# An antibody interface on D-aminoacyl-tRNA deacylase

A proline stands just past the end of a helix in D-aminoacyl-tRNA deacylase, its rigid ring set in a loop beside helices rich in charged residues. This is the site for our antibody Fv. Every structure here is modelled, and each effect on binding reflects a computer's assessment of the interface, not a measurement.

Target sequence: MRAVVQRVSCASLTVEGHSGAQIGPGLTVLLAIAPGDGSRDIDWMVRKLLGLRIFEDDSGKMNASVVDIRGALLIVSQFTLYGDTSRGNRPGFSASAPYETAHEIYNQFVDRLRSSSPLVVQTGVFGRDMQVSLTNDGPVTMILDTP

Starting antibody: VH: QVQLQESGAELVRPGASVKLSCKASGYSSDYILINWVKQRPGQGLEWIGNISFEFVAGNYNQKFKDKATLTVDKSSNTAYIQLSSPTSEDSAVYYCTRYDETNAYWGQGTTLTVSA VL: DIQLTQSPALMSASPGEKVTMTCSASSSVEEVYWYQQKPRSSPKPWIYLPWGFLSGVPARFSGSGSGTSYSLTISSMEAEDAATYYCQQRTSEEYTFGGGTKLELK

Modelled complex:
Amino acid sequence: MRAVVQRVSCASLTVEGHSGAQIGPGLTVLLAIAPGDGSRDIDWMVRKLLGLRIFEDDSGKMNASVVDIRGALLIVSQFTLYGDTSRGNRPGFSASAPYETAHEIYNQFVDRLRSSSPLVVQTGVFGRDMQVSLTNDGPVTMILDTP
Amino acid sequence: QVQLQESGAELVRPGASVKLSCKASGYSSDYILINWVKQRPGQGLEWIGNISFEFVAGNYNQKFKDKATLTVDKSSNTAYIQLSSPTSEDSAVYYCTRYDETNAYWGQGTTLTVSA
Amino acid sequence: DIQLTQSPALMSASPGEKVTMTCSASSSVEEVYWYQQKPRSSPKPWIYLPWGFLSGVPARFSGSGSGTSYSLTISSMEAEDAATYYCQQRTSEEYTFGGGTKLELK
């Protein structure tokens, strides 16, 4: 399971031209599901996202989590995080899980994230064309891969 | 098997602080977010607030922020709701609940009666 | 915060009638969750949109909607369906309930 995590002051999402999710300060998470991802990978990623200390505390040090600042999370499915261009400019995606499997694991991830903390979690629509707008605050961007 | 066991019925005088409990069992994870819901006789459901065992943090319905205090004891897997300065308006059944993707788990409810 | 308005507050239906009740949100929600409650019982989870059916929910029940407008439908009323139905949203920080629709057997 791979995530690209951005610290944001705001983010919004439209689905095929229609208004969708909107958050203020928090995290935008682009998430890709790999073949064989399961409950262990979900638990690891949820714990990492909620505990990641990339927000500034009162002294200006990155020592606060999204929970500490009472931020929000925007979760967006992004299988192209597994894009492989090692053989040319046209990416291959064999490292990404099949659609039905990816959708199931994605839904389990979102549910686990929502049941693990009181924070607002908003999502896009899996498998749909989406436009994501965000203001990266920092900037701060992290790439997370489950072990 | 996930279970939420609430404390027994309480009868209190106005102004006497009261603390109700909800013991969670059948969990093997720190992923426990307990919600509290109030229902007065013949009335609808009101969400009071929630609290996370892992983060010891939660949200309140603004109506209840000065009435209810939610706490947890991780060592006993028990969530608590404390009601300050109870009045007859606080006489209700109080439920603890937990939600996941396909289900909602409800305690049996604790009846609180505030009488003179 | 997001307010849910259920309509009607009270309705009656004869056996075999189609029943539809609504849940309107003050701003867009991702989904609503429906509960059935009978007297002196805790609410039971009933319909989880989109497409979460709990074991034991009769096939005559269905839910639909998106955004700010949701409905619960009973295709053919049965006596056991007389109950109060609540909707809930969990999109915002406050997991608000609607005011309920009491469905009585006519």
């Amino acid at each position: 399971m791979r995530a690209v995590v951005q610290r944001v002051s705001c983010a919004s999402l439209t689905v095929e031209g229609h208004s969708g999710a909107q958050i203020g300060p928090g995290l935008t998470v682009l998430l890709a599901i790999a073949p064989g991802d399961g409950s262990r990978d979900i638990d690891w990623m949820v714990r990492k996202l909620l505990g990641l200390r990339i927000f500034e505390d009162d002294s200006g040090k990155m020592n606060a989590s999204v929970v500490d600042i009472r931020g929000a999370l925007l979760i967006v499915s992004q299988f192209t995080l597994y894009g492989d261009t090692s053989r040319g400019n046209r990416p291959g995606f064999s490292a990404s899980a099949p659609y039905e499997t990816a959708h199931e694991i994605y839904n389990q991830f979102v549910d686990r994230l929502r049941s693990s903390s009181p924070l607002v979690v908003q999502t896009g629509v899996f498998g749909r064309d989406m436009q994501v707008s965000l203001t990266n605050d920092g900037p701060v961007t992290m790439i997370l891969d489950t072990p | 098997q996930v279970q939420l066991q609430e404390s027994g019925a309480e009868l209190v005088r106005p102004g006497a602080s009261v603390k109700l409990s909800c013991k969670a069992s059948g969990y093997s994870s720190d992923y426990i977010l307990i919600n509290w819901v109030k229902q007065r006789p013949g009335q609808g459901l009101e969400w009071i607030g929630n609290i996370s065992f892992e983060f010891v943090a939660g949200n309140y319905n603004q109506k209840f922020k000065d009435k209810a205090t939610l706490t947890v004891d991780k060592s006993s897997n028990t969530a608590y709701i404390q009601l300050s300065s109870p009045t007859s308006e606080d006489s209700a059944v109080y439920y603890c609940t937990r939600y996941d993707e396909t289900n909602a788990y409800w305690g049996q409810g604790t009846t609180l009666t505030v009488s003179a | 915060d997001i307010q849910l308005t259920q309509s009607p507050a009270l309705m009656s239906a004869s056996p075999g009638e189609k029943v539809t009740m609504t849940c309107s949100a003050s701003s867009s929600v991702e989904e609503v969750y429906w509960y059935q409650q009978k007297p002196r019982s805790s609410p039971k989870p009933w319909i989880y949109l989109p497409w979460g059916f709990l074991s034991g929910v009769p096939a005559r029940f269905s839910g639909s909607g998106s955004g700010t407008s949701y409905s619960l439908t009973i295709s053919s009323m049965e006596a056991e369906d007389a109950a109060t139905y609540y909707c809930q949203q969990r999109t915002s920080e406050e997991y608000t309930f609607g005011g309920g629709t009491k469905l009585e057997l006519k």

Numbering runs sequentially along each chain. The starting antibody, which has no reliable docked position, is the first running best, and each design makes one substitution in the running best.

## Heavy-chain CDR-H2 and CDR-H1

Problem: What does heavy-chain A57S do in CDR-H2?

Solution: It is predicted to bind more weakly. Neither alanine nor serine yields a trustworthy pose, so contacts cannot explain the difference.

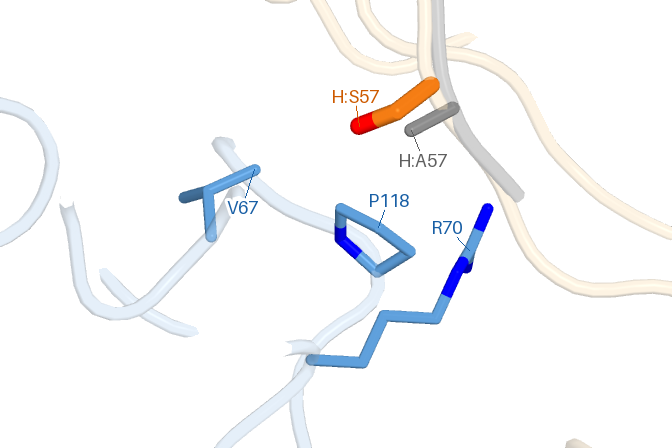
Heavy-chain A57S near target V67, R70 and P118, with the old side chain gray, the new one orange and target residues blue, as in all close-ups. Each close-up shows one of several predicted models, with close polar atoms joined by dashes; the text goes by what most predictions agree on, which may be fewer bonds.

Problem: What about heavy-chain A57F?

Solution: Predicted binding is greatly improved. The antibody now takes a definite pose, with F57 against target V67, R70, P118 and L119. A broad ring plausibly covers this largely nonpolar patch in a way that alanine cannot. This becomes the running best.

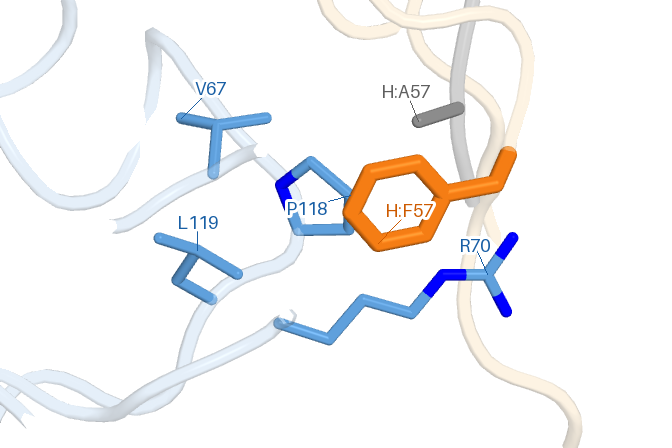
Heavy-chain A57F with target V67, R70, P118 and L119.

Problem: How does heavy-chain S29F fare in CDR-H1?

Solution: It is predicted to bind much more tightly. Serine makes no consistent contact, whereas phenylalanine rests on the target's helical residues D43, V46, R47 and R112. Arginine has a hydrocarbon stretch below its charged tip, which may help this polar-looking patch suit a ring. Although light-chain Y33 loses a hydrogen bond to target D111, F29 joins F57 in the running best.

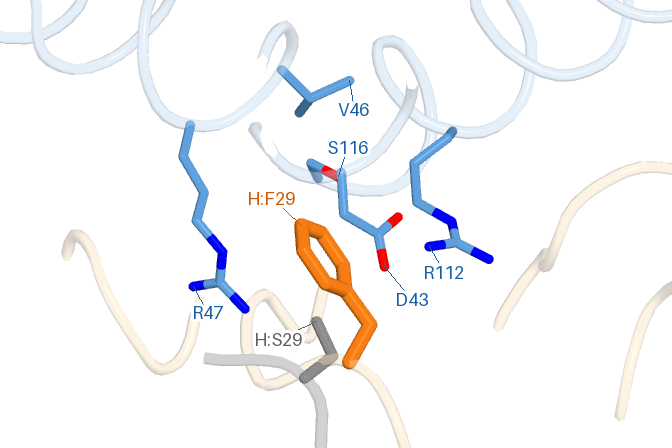
Heavy-chain S29F with target D43, V46, R47, R112 and S116.

Problem: What happens with heavy-chain L33Y, also in CDR-H1?

Solution: This is predicted to be very harmful. Leucine sits against target S117 and P118, and with tyrosine the pose becomes uncertain. The ring may be too bulky here.

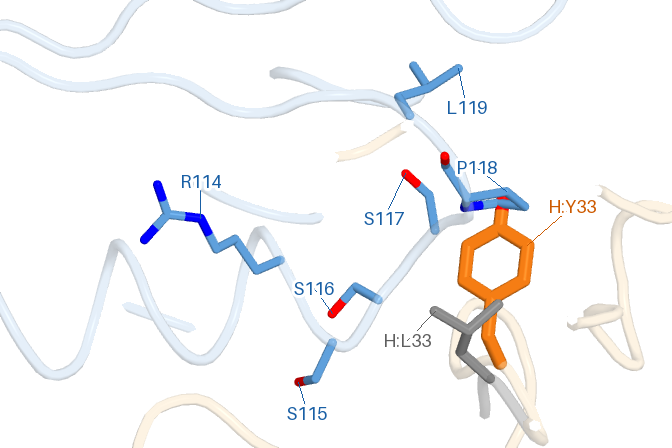
Heavy-chain L33Y, laid onto the earlier pose, beside target residues R114 through L119.

## Light-chain CDR-L3

Problem: What is the effect of light-chain R90Y?

Solution: The design is predicted to bind far worse. R90 only grazes target R114, yet tyrosine leaves no dependable pose. So faint a contact does not account for the loss.

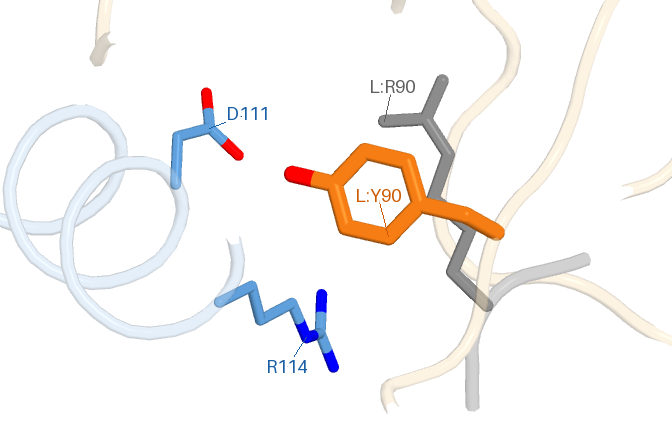
Light-chain R90Y with target D111 and R114.

## The heavy-chain face of the interface

Problem: How does heavy-chain F57S compare with the running best?

Solution: Predicted binding is sharply reduced. Serine hydrogen-bonds to target R70, as do heavy-chain N59 and the backbone of heavy-chain G58. But the ring's packing on target V67, R70, P118 and L119 is gone, and heavy-chain S52 leaves target P118. The new polar contacts apparently cannot replace that buried surface.

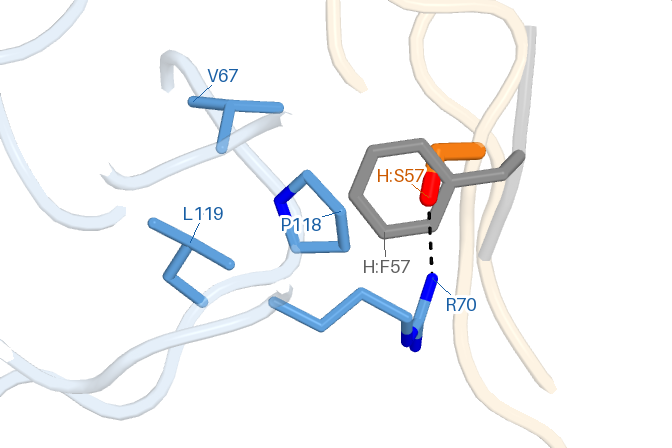
Heavy-chain F57S with target V67, R70, P118 and L119.

Problem: What does heavy-chain L33R do?

Solution: It is predicted to bind much more weakly. Leucine's contact with target S117 and P118 gives way to an unresolved pose. A long, charged side chain probably fits poorly where a compact, nonpolar one sits.

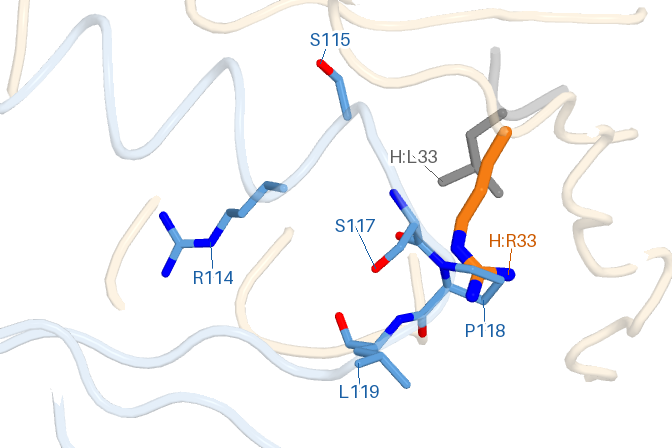
Heavy-chain L33R, laid onto the earlier pose, with target R114, S115, S117, P118 and L119.

Problem: What does the added hydroxyl of heavy-chain F29Y change?

Solution: The substitution is predicted to be harmful. Tyrosine keeps target D43, R47 and R112 and hydrogen-bonds to target S116, while light-chain W51 picks up target H103. However, contact with target V46 disappears, suggesting that the hydroxyl draws the ring off its nonpolar footing.

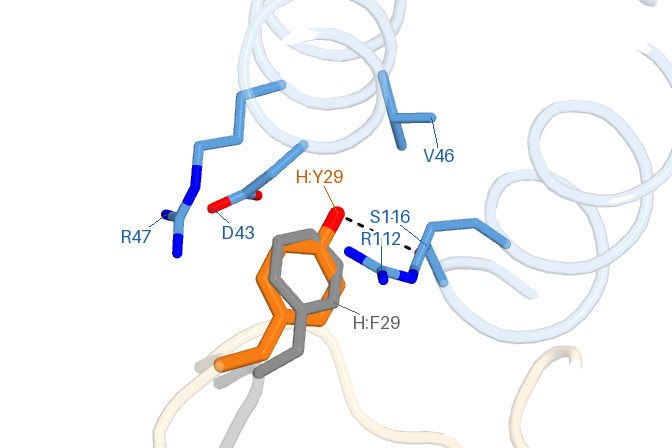
Heavy-chain F29Y with target D43, V46, R47, R112 and S116.

Problem: How does heavy-chain F57N fare?

Solution: Predicted binding falls steeply. With asparagine replacing the ring on target V67, R70, P118 and L119, no convincing pose emerges. A small amide is probably a poor cover for this patch.

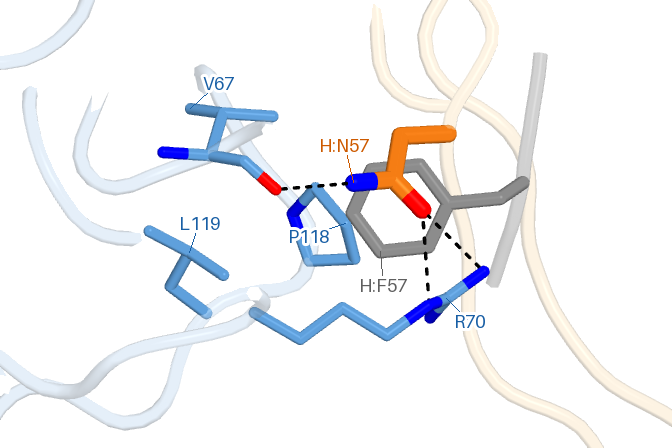
Heavy-chain F57N with target V67, R70, P118 and L119.

Problem: And heavy-chain F57H?

Solution: It is predicted to bind far worse. Histidine keeps a ring, but a smaller and more polar one, and the pose that holds F57 on its patch is no longer reliable. Taken together, the variants suggest that position 57 needs both size and hydrophobicity.

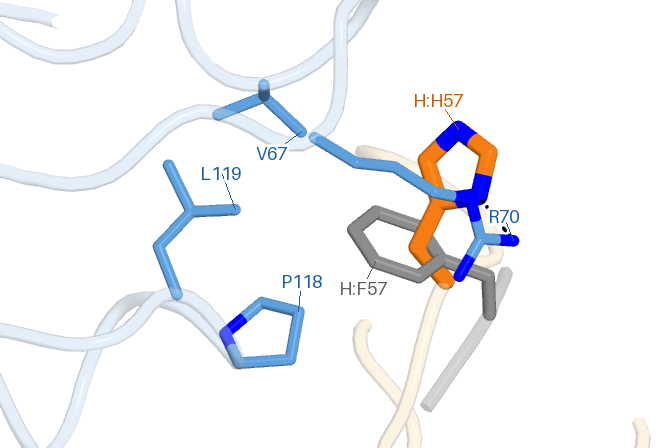
Heavy-chain F57H with target V67, R70, P118 and L119.

## Light-chain CDR-L2 and the heavy-chain loops

Problem: What follows from light-chain W51F in CDR-L2?

Solution: Predicted binding is essentially unchanged. Tryptophan lies on target N107 and D111, while phenylalanine lies on H103 and N107. Either ring seems able to rest along this helix, and the running best keeps W51.

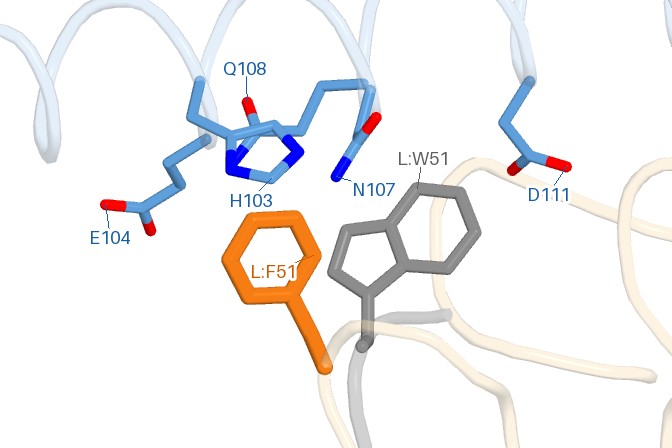
Light-chain W51F with target H103, E104, N107, Q108 and D111.

Problem: What about heavy-chain L33S?

Solution: It is predicted to be very harmful. Serine leaves the pose in doubt, perhaps because it cannot fill leucine's space against target S117 and P118. Aromatic, charged and small polar replacements all fall short, pointing to a need for a mid-sized nonpolar side chain.

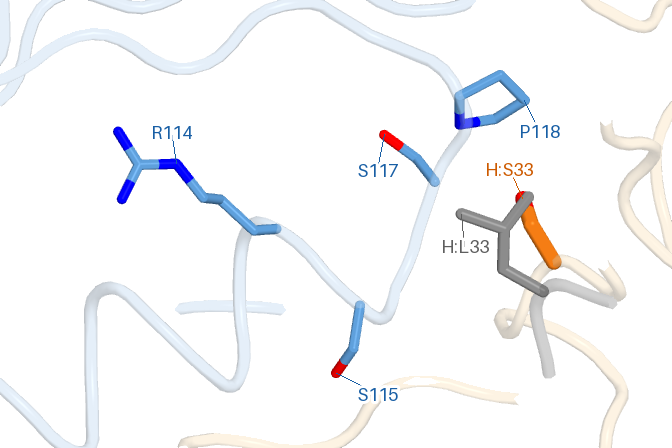
Heavy-chain L33S, laid onto the earlier pose, with target R114, S115, S117 and P118.

Problem: What does heavy-chain F55L do in CDR-H2?

Solution: This design is predicted to bind much more weakly. Phenylalanine spans target L50, V67 and S117, but leucine misses L50, and heavy-chain S52 loses target P118. Being hydrophobic seems insufficient without the ring's reach.

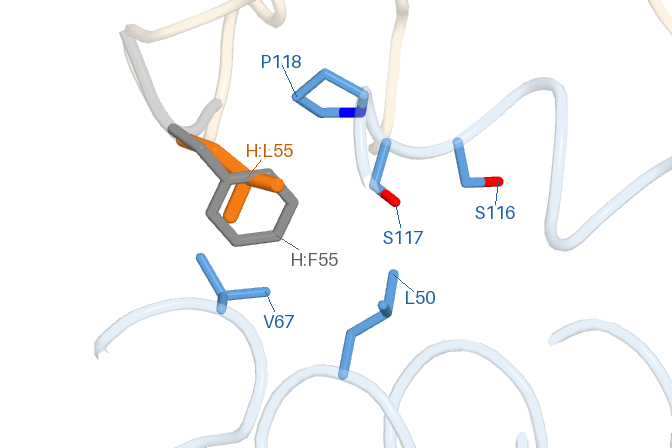
Heavy-chain F55L with target L50, V67, S116, S117 and P118.

## Light-chain CDR-L1 and the CDR2 loops

Problem: How does light-chain E31Y fare in CDR-L1?

Solution: It is predicted to bind better. Glutamate sits close to the like-charged target D111, whereas tyrosine lies against target N107 and hydrogen-bonds to it. In the light chain, Y33 regains its hydrogen bond to target D111, R90 forms a salt bridge with that same aspartate, and W51 reaches target E104. Heavy-chain L33 loses target P118.

Relief of repulsion and the new contacts may both contribute, and this substitution cannot separate them. Y31 is carried into the running best.

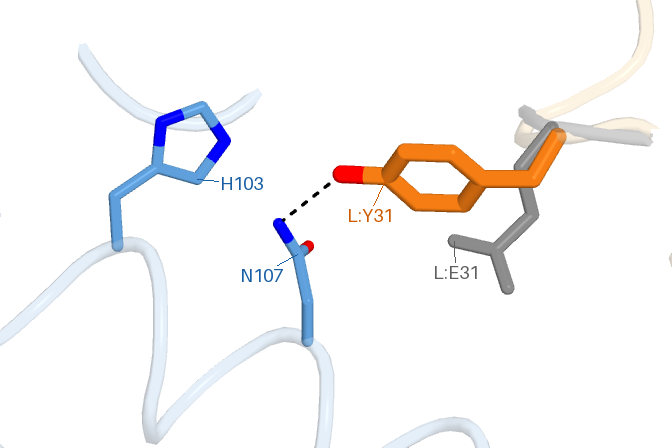
Light-chain E31Y, with the old binder laid onto the new pose, beside target H103 and N107.

Problem: What happens with heavy-chain F55I?

Solution: Predicted binding is reduced. Isoleucine keeps target V67 and S117 and adds P118, which heavy-chain L33 also regains. Like leucine, though, it misses target L50, and heavy-chain F57 slips off target V67 and L119. The ring at 55 may both reach L50 and support its neighbor.

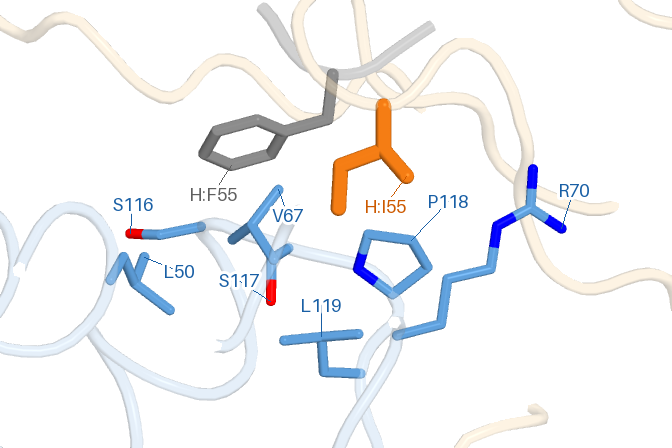
Heavy-chain F55I with target L50, V67, R70 and S116 through L119.

Problem: What is the effect of light-chain L49V in CDR-L2?

Solution: The design is predicted to bind worse. Neither side chain touches the target consistently, but heavy-chain E101, in CDR-H3, stops packing against target D111. The effect may be indirect, through the support that L49 gives nearby loops.

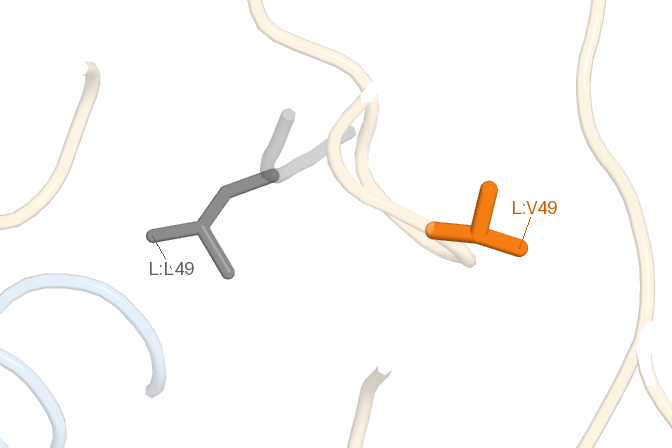
Light-chain L49V, with the old binder laid onto the new pose and no target residue close enough to draw.

## The whole interface

The best design overall combines heavy-chain A57F and S29F with light-chain E31Y. It has a confidently modelled interface and is predicted to bind far more tightly than the start.

Final antibody: VH: QVQLQESGAELVRPGASVKLSCKASGYSFDYILINWVKQRPGQGLEWIGNISFEFVFGNYNQKFKDKATLTVDKSSNTAYIQLSSPTSEDSAVYYCTRYDETNAYWGQGTTLTVSA VL: DIQLTQSPALMSASPGEKVTMTCSASSSVEYVYWYQQKPRSSPKPWIYLPWGFLSGVPARFSGSGSGTSYSLTISSMEAEDAATYYCQQRTSEEYTFGGGTKLELK

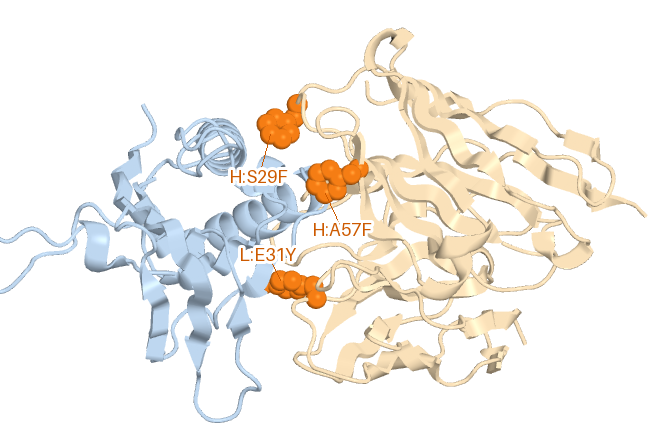
The final complex, with the target pale blue, the binder pale orange and side chains that differ from the start as orange spheres.

The predictions favor phenylalanine at three heavy-chain positions: F57 over target V67, R70, P118 and L119, F55 reaching target L50, and F29 on target D43, V46, R47 and R112. Beside them, heavy-chain position 33 does best with leucine, which ends up against target S115 and S117.

On the light chain, they favor tyrosine at 31 against target N107, arginine at 90 pairing with target D111, and leucine at 49. Position 51 accepts tryptophan or phenylalanine. Modelled salt bridges also join heavy-chain D30 to target R47, heavy-chain E101 to target R112 and light-chain E30 to target R114, though no substitution tests them.

The predictions argue against small or polar residues at heavy-chain 57, leucine or isoleucine at heavy-chain 55, large changes in size or polarity at heavy-chain 33, and glutamate at light-chain 31. At heavy-chain 29 and 57, they favor keeping nonpolar packing over trading it for new hydrogen bonds.